# A nanobody against a PTS EIIA type-4 domain

An asparagine sits in the middle of this site on a PTS EIIA type-4 domain-containing protein. To one side of it lie a pair of serines and a glycine, to the other a pair of helical methionines, and nearby a glutamate and a lysine. The binder is a nanobody (VHH) of 116 residues.

Target sequence: MNFILAGHGNIAIEMKKSIEMIAGEYTNLHAITFQLGEGIETLKDKYLKIISQSTEQPFIIITDIFSGSPYNAAAMLAMQNGNIEVISGLSLPLCLALLHIDYSSINLEETFEQLNDMKADFIKSFSQLSKNIAKHEEF

Starting nanobody: QVQLQESGGGLVQPGGSLRLSCAASGDYLSITFLGWYRQSPGKQRELVATIDSDGDTAHVYSVKGRFTISRENAKNAWYLQMNSLKPEDTGVYYCHALTSRDRSSWGQGTQVTVSS

The two are predicted to dock like this:
Amino acid sequence: MNFILAGHGNIAIEMKKSIEMIAGEYTNLHAITFQLGEGIETLKDKYLKIISQSTEQPFIIITDIFSGSPYNAAAMLAMQNGNIEVISGLSLPLCLALLHIDYSSINLEETFEQLNDMKADFIKSFSQLSKNIAKHEEF
Amino acid sequence: QVQLQESGGGLVQPGGSLRLSCAASGDYLSITFLGWYRQSPGKQRELVATIDSDGDTAHVYSVKGRFTISRENAKNAWYLQMNSLKPEDTGVYYCHALTSRDRSSWGQGTQVTVSS
């Protein structure tokens, strides 16, 4: 399985570094930038440059913002190529979860469902978790 | 700022047709990309069809051959022609625009219901 990280500015580059700090280096983990003045055409070209090097292999593109240019450029490619999946919400826990899936046992379109209940762990609120803790401490 | 207003939704029988319209106002000349999204009951909002500034279009597989996105520059309007409608096409349809600075604008949505 190949991965492409994409987001506004340099976020994907830094996310790749953070992933590799925790989980070690990956040859199948790529990152692209999206700078001011670039557009969807630029993003499509950056994606295709990476994908063309492994045309028989599936890709998961992980983007920062749903409906932003990185997402929409990736979605346009995925609409024409069944070997591309796109998931928005770029974060360290999401990326680590996706890297640990056994892709040999699933179809590419099943990837998001494999995350299942883990998605609830990507974002937590101290105040929501703490609501039941202080019950015995107040007067 | 760009303002978007959808219209043309409604109740139709399976096999019927609808034409959705998206009218742009405000700073609409800055629009470089437009997409139609839909949100089906109990599902996430999904991209259905797109048109870029070069006029290149893309459609999700489930609507390919049935839906056609188009643009009318003279009216600052975009359309989604929906033919051979199925119950699974039921949902709220949104137009979404990106500007040159990747700023996002959404319409309020229009309901499409495909039911016998």

Every structure and every effect on binding described here comes from computation, with no experiment behind it. Residues are numbered sequentially along each chain, not by an antibody scheme. All replacements are in the binder, and each variant is built on the best design so far and compared with it.

## The CDR loops across the site

Q: Binder Asp54, in CDR2, lies near the like charge of target Glu41. Binder Asp102, in CDR3, hydrogen-bonds to target His8 and Ser69 and rests against Phe34. What does D54V/D102Y do?

A: By the model, this variant is far less likely to bind, and it is dropped. It has no reliable placement on the target, so its contacts cannot be read. A bulky tyrosine may fit poorly where the aspartate sat, but the two replacements cannot be judged separately.

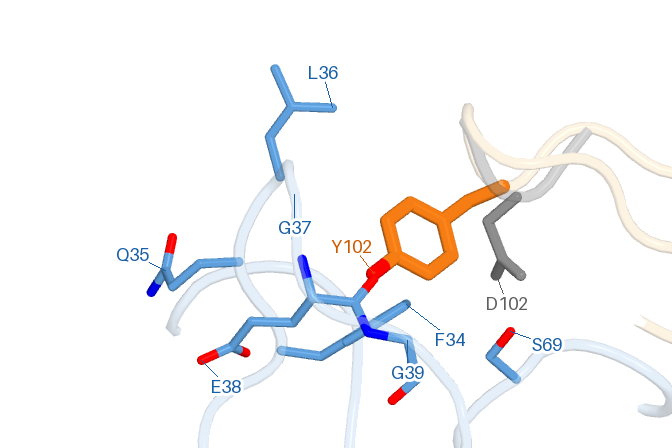
D102Y, laid onto the earlier design's pose near target Phe34, Leu36 and Ser69, with the old side chain gray, the new one orange and target residues blue. These views use one predicted model apiece and draw its polar contacts as dashes; the text counts only contacts that most of the models share.

Q: Binder Thr57 only grazes target Gln80, while binder Leu98 lies against target Gly68. How does T57V/L98V fare?

A: It is about as likely to bind, by the model, so the starting design stays. Val57 brushes target Met76 and Gln80, and Val98 just reaches target Ser67, Ser69 and Asn72. Binder Asp52 and Asp56 gain salt bridges to target Lys44, while binder Tyr37 loses its hold on target Phe66 and Asn72. These gains and losses may cancel.

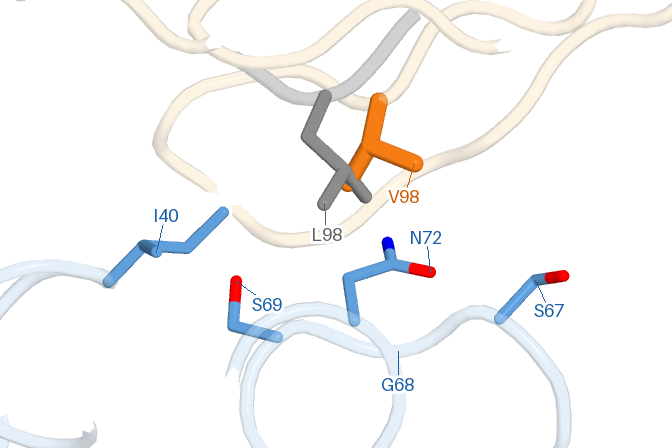
L98V beside target Ile40, Ser67, Gly68, Ser69 and Asn72.

Q: Binder Phe33, in CDR1, presses against target Ile40, Asn72 and Met76. What happens when F33H/L98F changes both it and the leucine on target Gly68?

A: The model makes binding far less likely and finds no dependable pose, so neither replacement is kept. Histidine may be too polar for a largely greasy patch, or phenylalanine too large for position 98, or both.

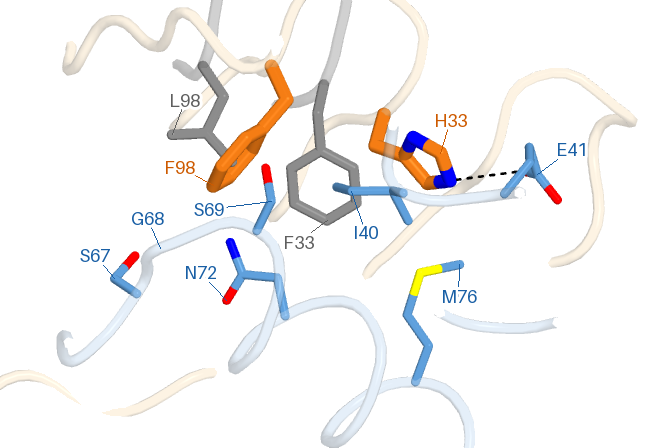
F33H/L98F with target Ile40, Gly68, Asn72 and Met76 among the surrounding residues.

Q: F33D/L98A puts an acid in place of the ring on target Ile40, Asn72 and Met76, and a methyl group in place of the leucine side chain on target Gly68. What follows?

A: This variant is much less likely to bind, by the model, and is set aside. No trustworthy complex emerges. Burying a charge against isoleucine and methionine is probably costly, although the shortened side chain at 98 could contribute too.

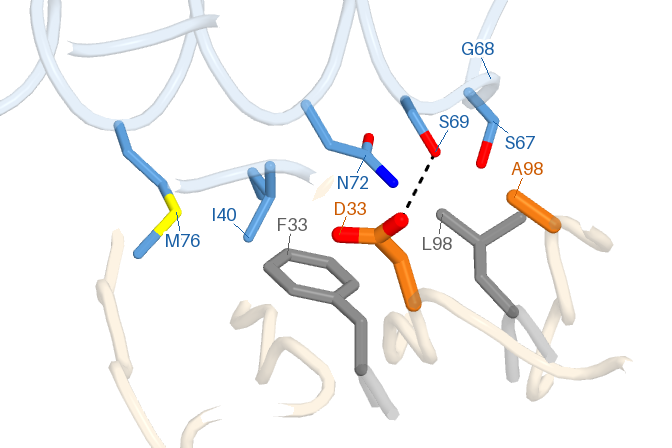
F33D/L98A near target Ile40, Gly68, Asn72 and Met76.

Q: F33Y/D54Y adds a hydroxyl to the ring on target Ile40, Asn72 and Met76, and removes the acid near target Glu41. Which way does the prediction move?

A: Binding becomes less likely, by the model, and the starting design stands. The pose is too uncertain to supply a reason. The hydroxyl might lack a partner, or a ring at 54 might crowd the interface.

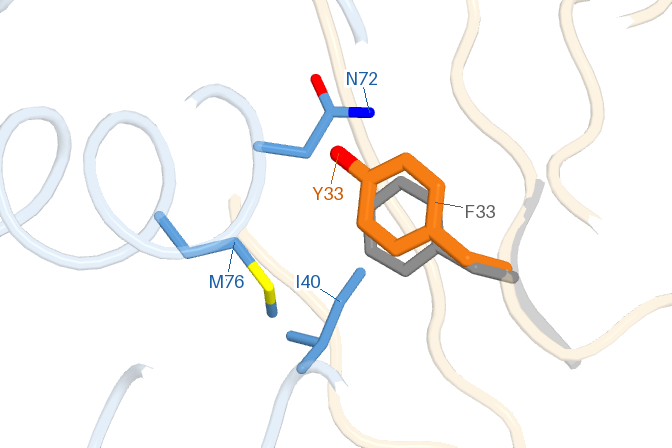
F33Y facing target Ile40, Asn72 and Met76.

Q: Binder Ser100, in CDR3, has no lasting contact with the target. What is the effect of S100R?

A: The modelled likelihood of binding hardly moves, and serine stays. Arginine finds no steady partner either, which suggests that its length and charge go unused.

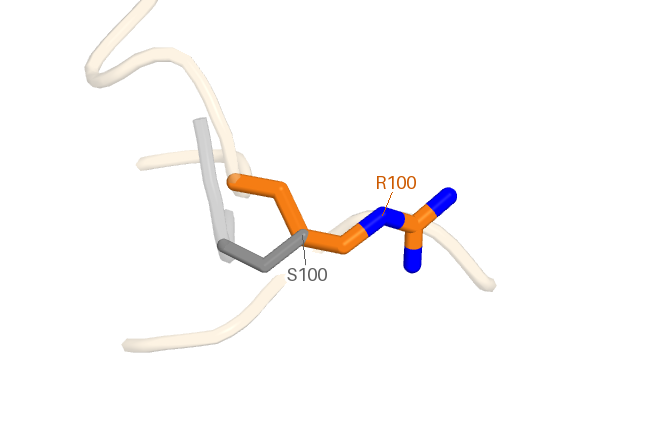
S100R, with no target residue near enough to be drawn.

Q: Binder Asp102 hydrogen-bonds to target His8 and to both the side chain and backbone of target Ser69, while touching Phe34. What does D102A do?

A: The variant is far less likely to bind, by the model, and is discarded. It settles into no reliable pose. Here a single replacement is responsible: alanine cannot make the side-chain hydrogen bonds and is presumably too small to offer much packing in exchange.

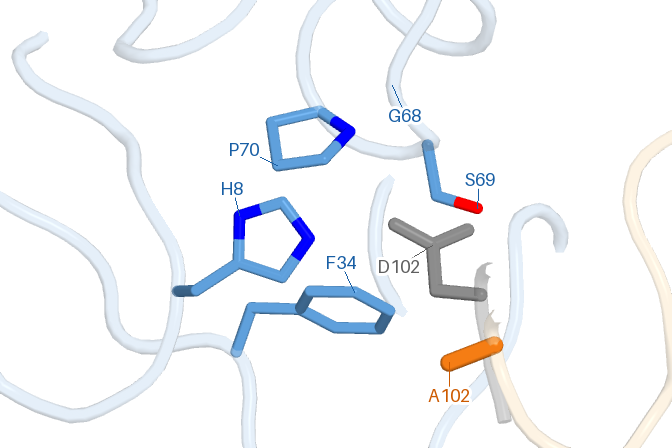
D102A, laid onto the earlier design's pose near target His8, Phe34 and Ser69.

## CDR2 and the target's helices

Q: Binder Thr50 makes only glancing contact with target Met76. How does T50P fare?

A: By the model, it is far more likely to bind, and it becomes the best design so far. Pro50 nestles against target Met76 and Met79. Binder Leu47 now meets target Asn72, binder Asp52 forms a salt bridge with target Lys44, and binder Ser53 hydrogen-bonds to target Glu41, though binder Phe33 loses target Met76. The compact, nonpolar ring probably suits the methionines, and its restricted backbone may help position CDR2.

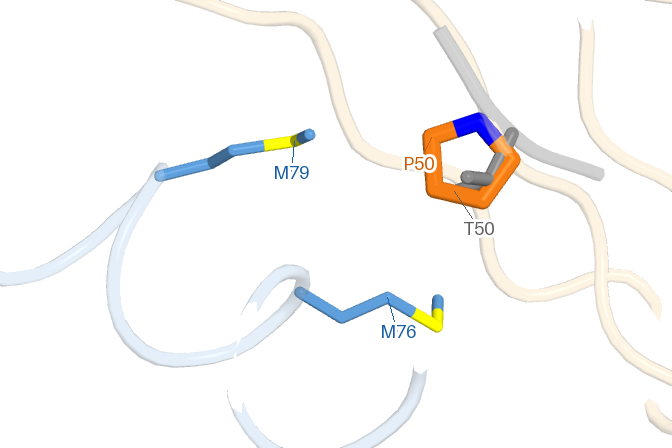
T50P beside target Met76 and Met79.

Q: With Pro50 in place, binder Asp54 touches target Glu41 and hydrogen-bonds to it through its own backbone, despite their like charges. What comes of D54S?

A: Binding is about equally likely, by the model, and Asp54 is retained. Serine keeps the backbone hydrogen bond while shedding both the repulsion and the packing, which may be an even trade.

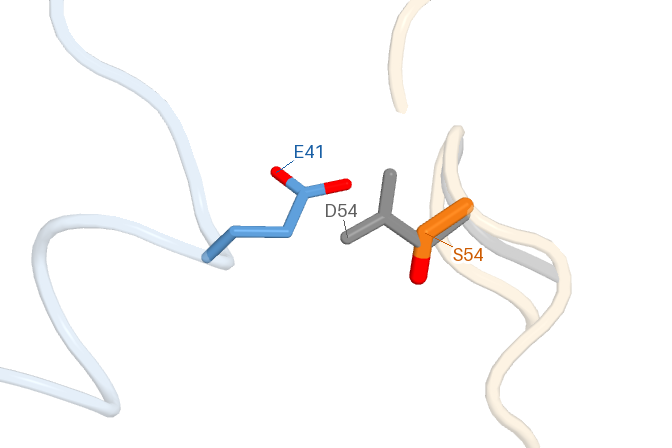
D54S next to target Glu41.

Q: Binder Pro50 sits against target Met76 and Met79. What happens with P50H?

A: The model rates this variant far less likely to bind, so proline stays. There is no dependable pose to inspect. Taken with the threonine result, this suggests that the methionines favor a compact, nonpolar neighbor, though proline's effect on the backbone could matter as much.

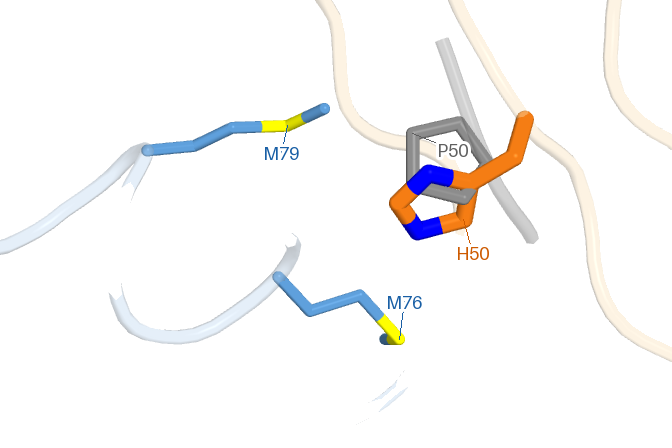
P50H beside target Met76 and Met79.

## CDR3 and the polar center

Q: In the best design so far, binder Leu98 lies against target Gly68 and Ser69. What does L98N, similar in size but polar, do?

A: It makes the design more likely to bind, by the model, and is carried forward with T50P. Asn98 hydrogen-bonds to target Asn72 and to the backbone of target Ser67. Binder Phe33 and Asp52 also gain contact with target Met76, while binder Ala58 loses it. An amide can satisfy polar groups that leucine or valine can only cover, which plausibly explains the gain.

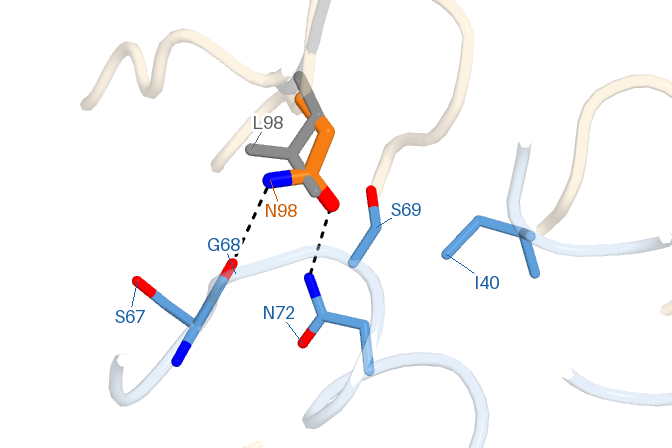
L98N among target Ile40, Ser67, Gly68, Ser69 and Asn72.

## The surfaces around the center

Q: Binder Asp52 touches target Ile40, Glu41 and Met76, and forms a salt bridge with target Lys44 while lying close to the negative charge of Glu41. How does D52I fare?

A: The variant is less likely to bind, by the model, and is not kept. Ile52 makes no lasting target contact. Binder Asp56 loses its salt bridge to target Lys44 and binder Asp54 parts from target Glu41, although binder Asn98 gains a hydrogen bond to target Ser69. The aspartate's salt bridge and packing seem to outweigh the nearby repulsion.

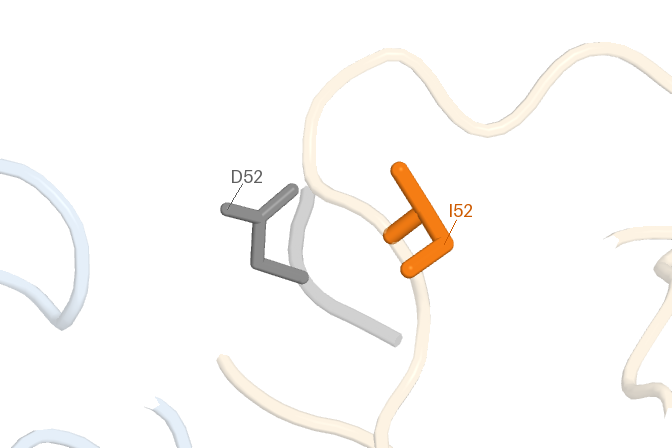
D52I, with the old binder laid onto the new pose and no target residue near enough to be drawn.

Q: Binder Leu34 has no steady contact with the target, and binder His59 only skims target Met79. What is the result of L34I/H59F?

A: Binding is more likely, by the model, and both replacements join the best design so far. Ile34 still makes no steady contact, and Phe59 still only skims target Met79. The contacts do not explain the gain, and neither replacement can be credited alone.

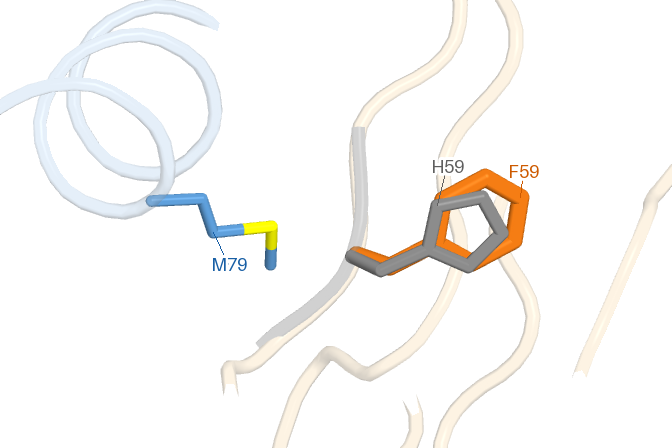
H59F near target Met79.

Q: Binder Phe33 now rests on target Ile40 and Asn72, and binder Ser100 lightly brushes target Leu36. What does F33W/S100N do?

A: The model finds it less likely to bind, so it is dropped. Trp33 keeps the same partners, and Asn100 has no steady one. Binder Leu47 comes away from target Asn72, and binder Val60 from target Met79. The larger ring may lift the framework off the helix, but a contribution from S100N cannot be excluded.

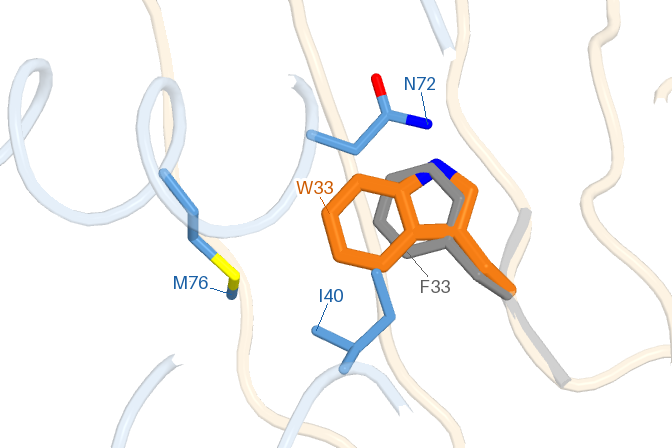
F33W facing target Ile40, Asn72 and Met76.

Q: Binder Asp56 forms a salt bridge with target Lys44. What follows from D56S?

A: By the model, the chance of binding is essentially unchanged, and Asp56 stays. Ser56 only grazes target Lys44 and Met76, and binder Asp54 stops packing against target Glu41. This salt bridge appears dispensable, perhaps because binder Asp52 also pairs with the lysine.

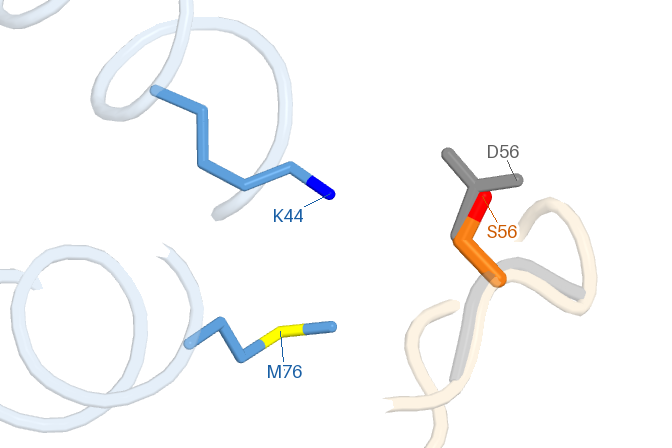
D56S near target Lys44 and Met76.

Q: Binder Asp102 hydrogen-bonds to target His8 and Ser69, and lies against both of them and Phe34. How does D102M fare?

A: It is about as likely to bind, by the model, and the aspartate is retained. Met102 gives up the hydrogen bonds but stretches along target His8, Phe34, Gln35 and Leu36. Binder Thr32 and Asn98 gain contact with target Gly39 and Ser69 respectively, and the backbones of binder Ser100 and target Gly37 form a hydrogen bond, while binder Leu47 loses target Asn72. A long, flexible side chain can apparently make up in packing what it loses in polar bonds, as alanine cannot.

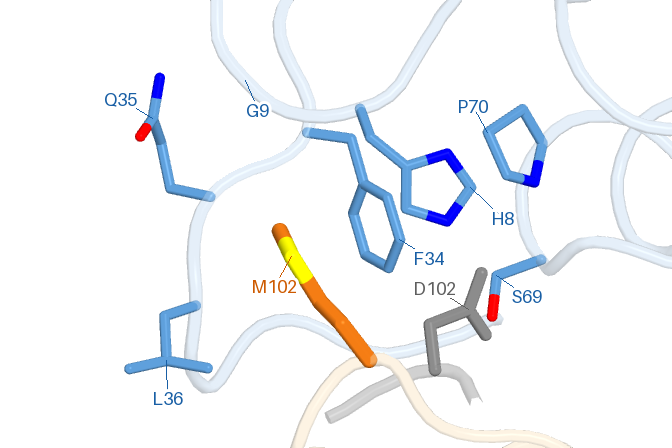
D102M among target His8, Phe34, Gln35, Leu36 and Ser69.

## The whole interface

The best design overall carries L34I/T50P/H59F/L98N. By the model, it is far more likely to bind than the starting nanobody, and its interface is predicted with confidence.

Final sequence: QVQLQESGGGLVQPGGSLRLSCAASGDYLSITFIGWYRQSPGKQRELVAPIDSDGDTAFVYSVKGRFTISRENAKNAWYLQMNSLKPEDTGVYYCHANTSRDRSSWGQGTQVTVSS

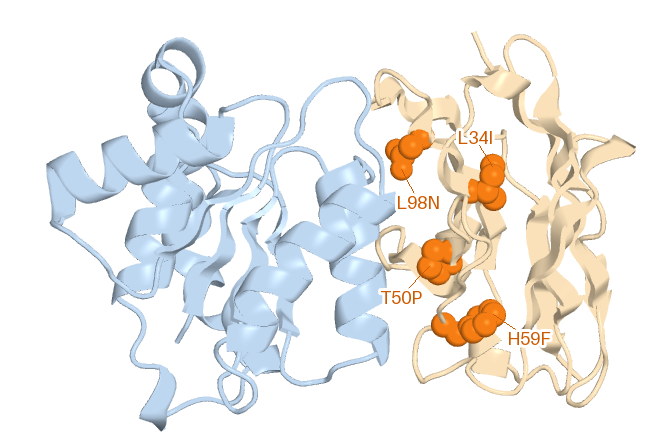
The final complex, with the target pale blue, the binder pale orange and the side chains of L34I/T50P/H59F/L98N as orange spheres.

The predictions favor a binder that matches each patch of the site with its own chemistry. Against target Met76 and Met79, they favor proline at binder position 50. At the polar center, they favor asparagine at 98, bonded to target Asn72 and the Ser67 backbone. Opposite target Lys44, aspartate at 52 is preferred to isoleucine, whereas the acids at 54 and 56 can each give way to serine. Position 102 appears to need a side chain that engages the surface around target His8 and Phe34, either through aspartate's hydrogen bonds or through methionine's packing.

Binder Ile34 and Phe59 are favored as a pair, for reasons the contacts leave open. The framework also carries part of the modelled interface, although no variant tests it: binder Tyr37 and Trp106 meet the target loop around Ser67, and binder Leu47 and Val60 meet target Met79.

The predictions argue against histidine at 50, isoleucine at 52 and alanine at 102. They also suggest keeping phenylalanine at 33, against target Ile40 and Asn72, since every variant that changes it fares worse, though each of those carries a second replacement.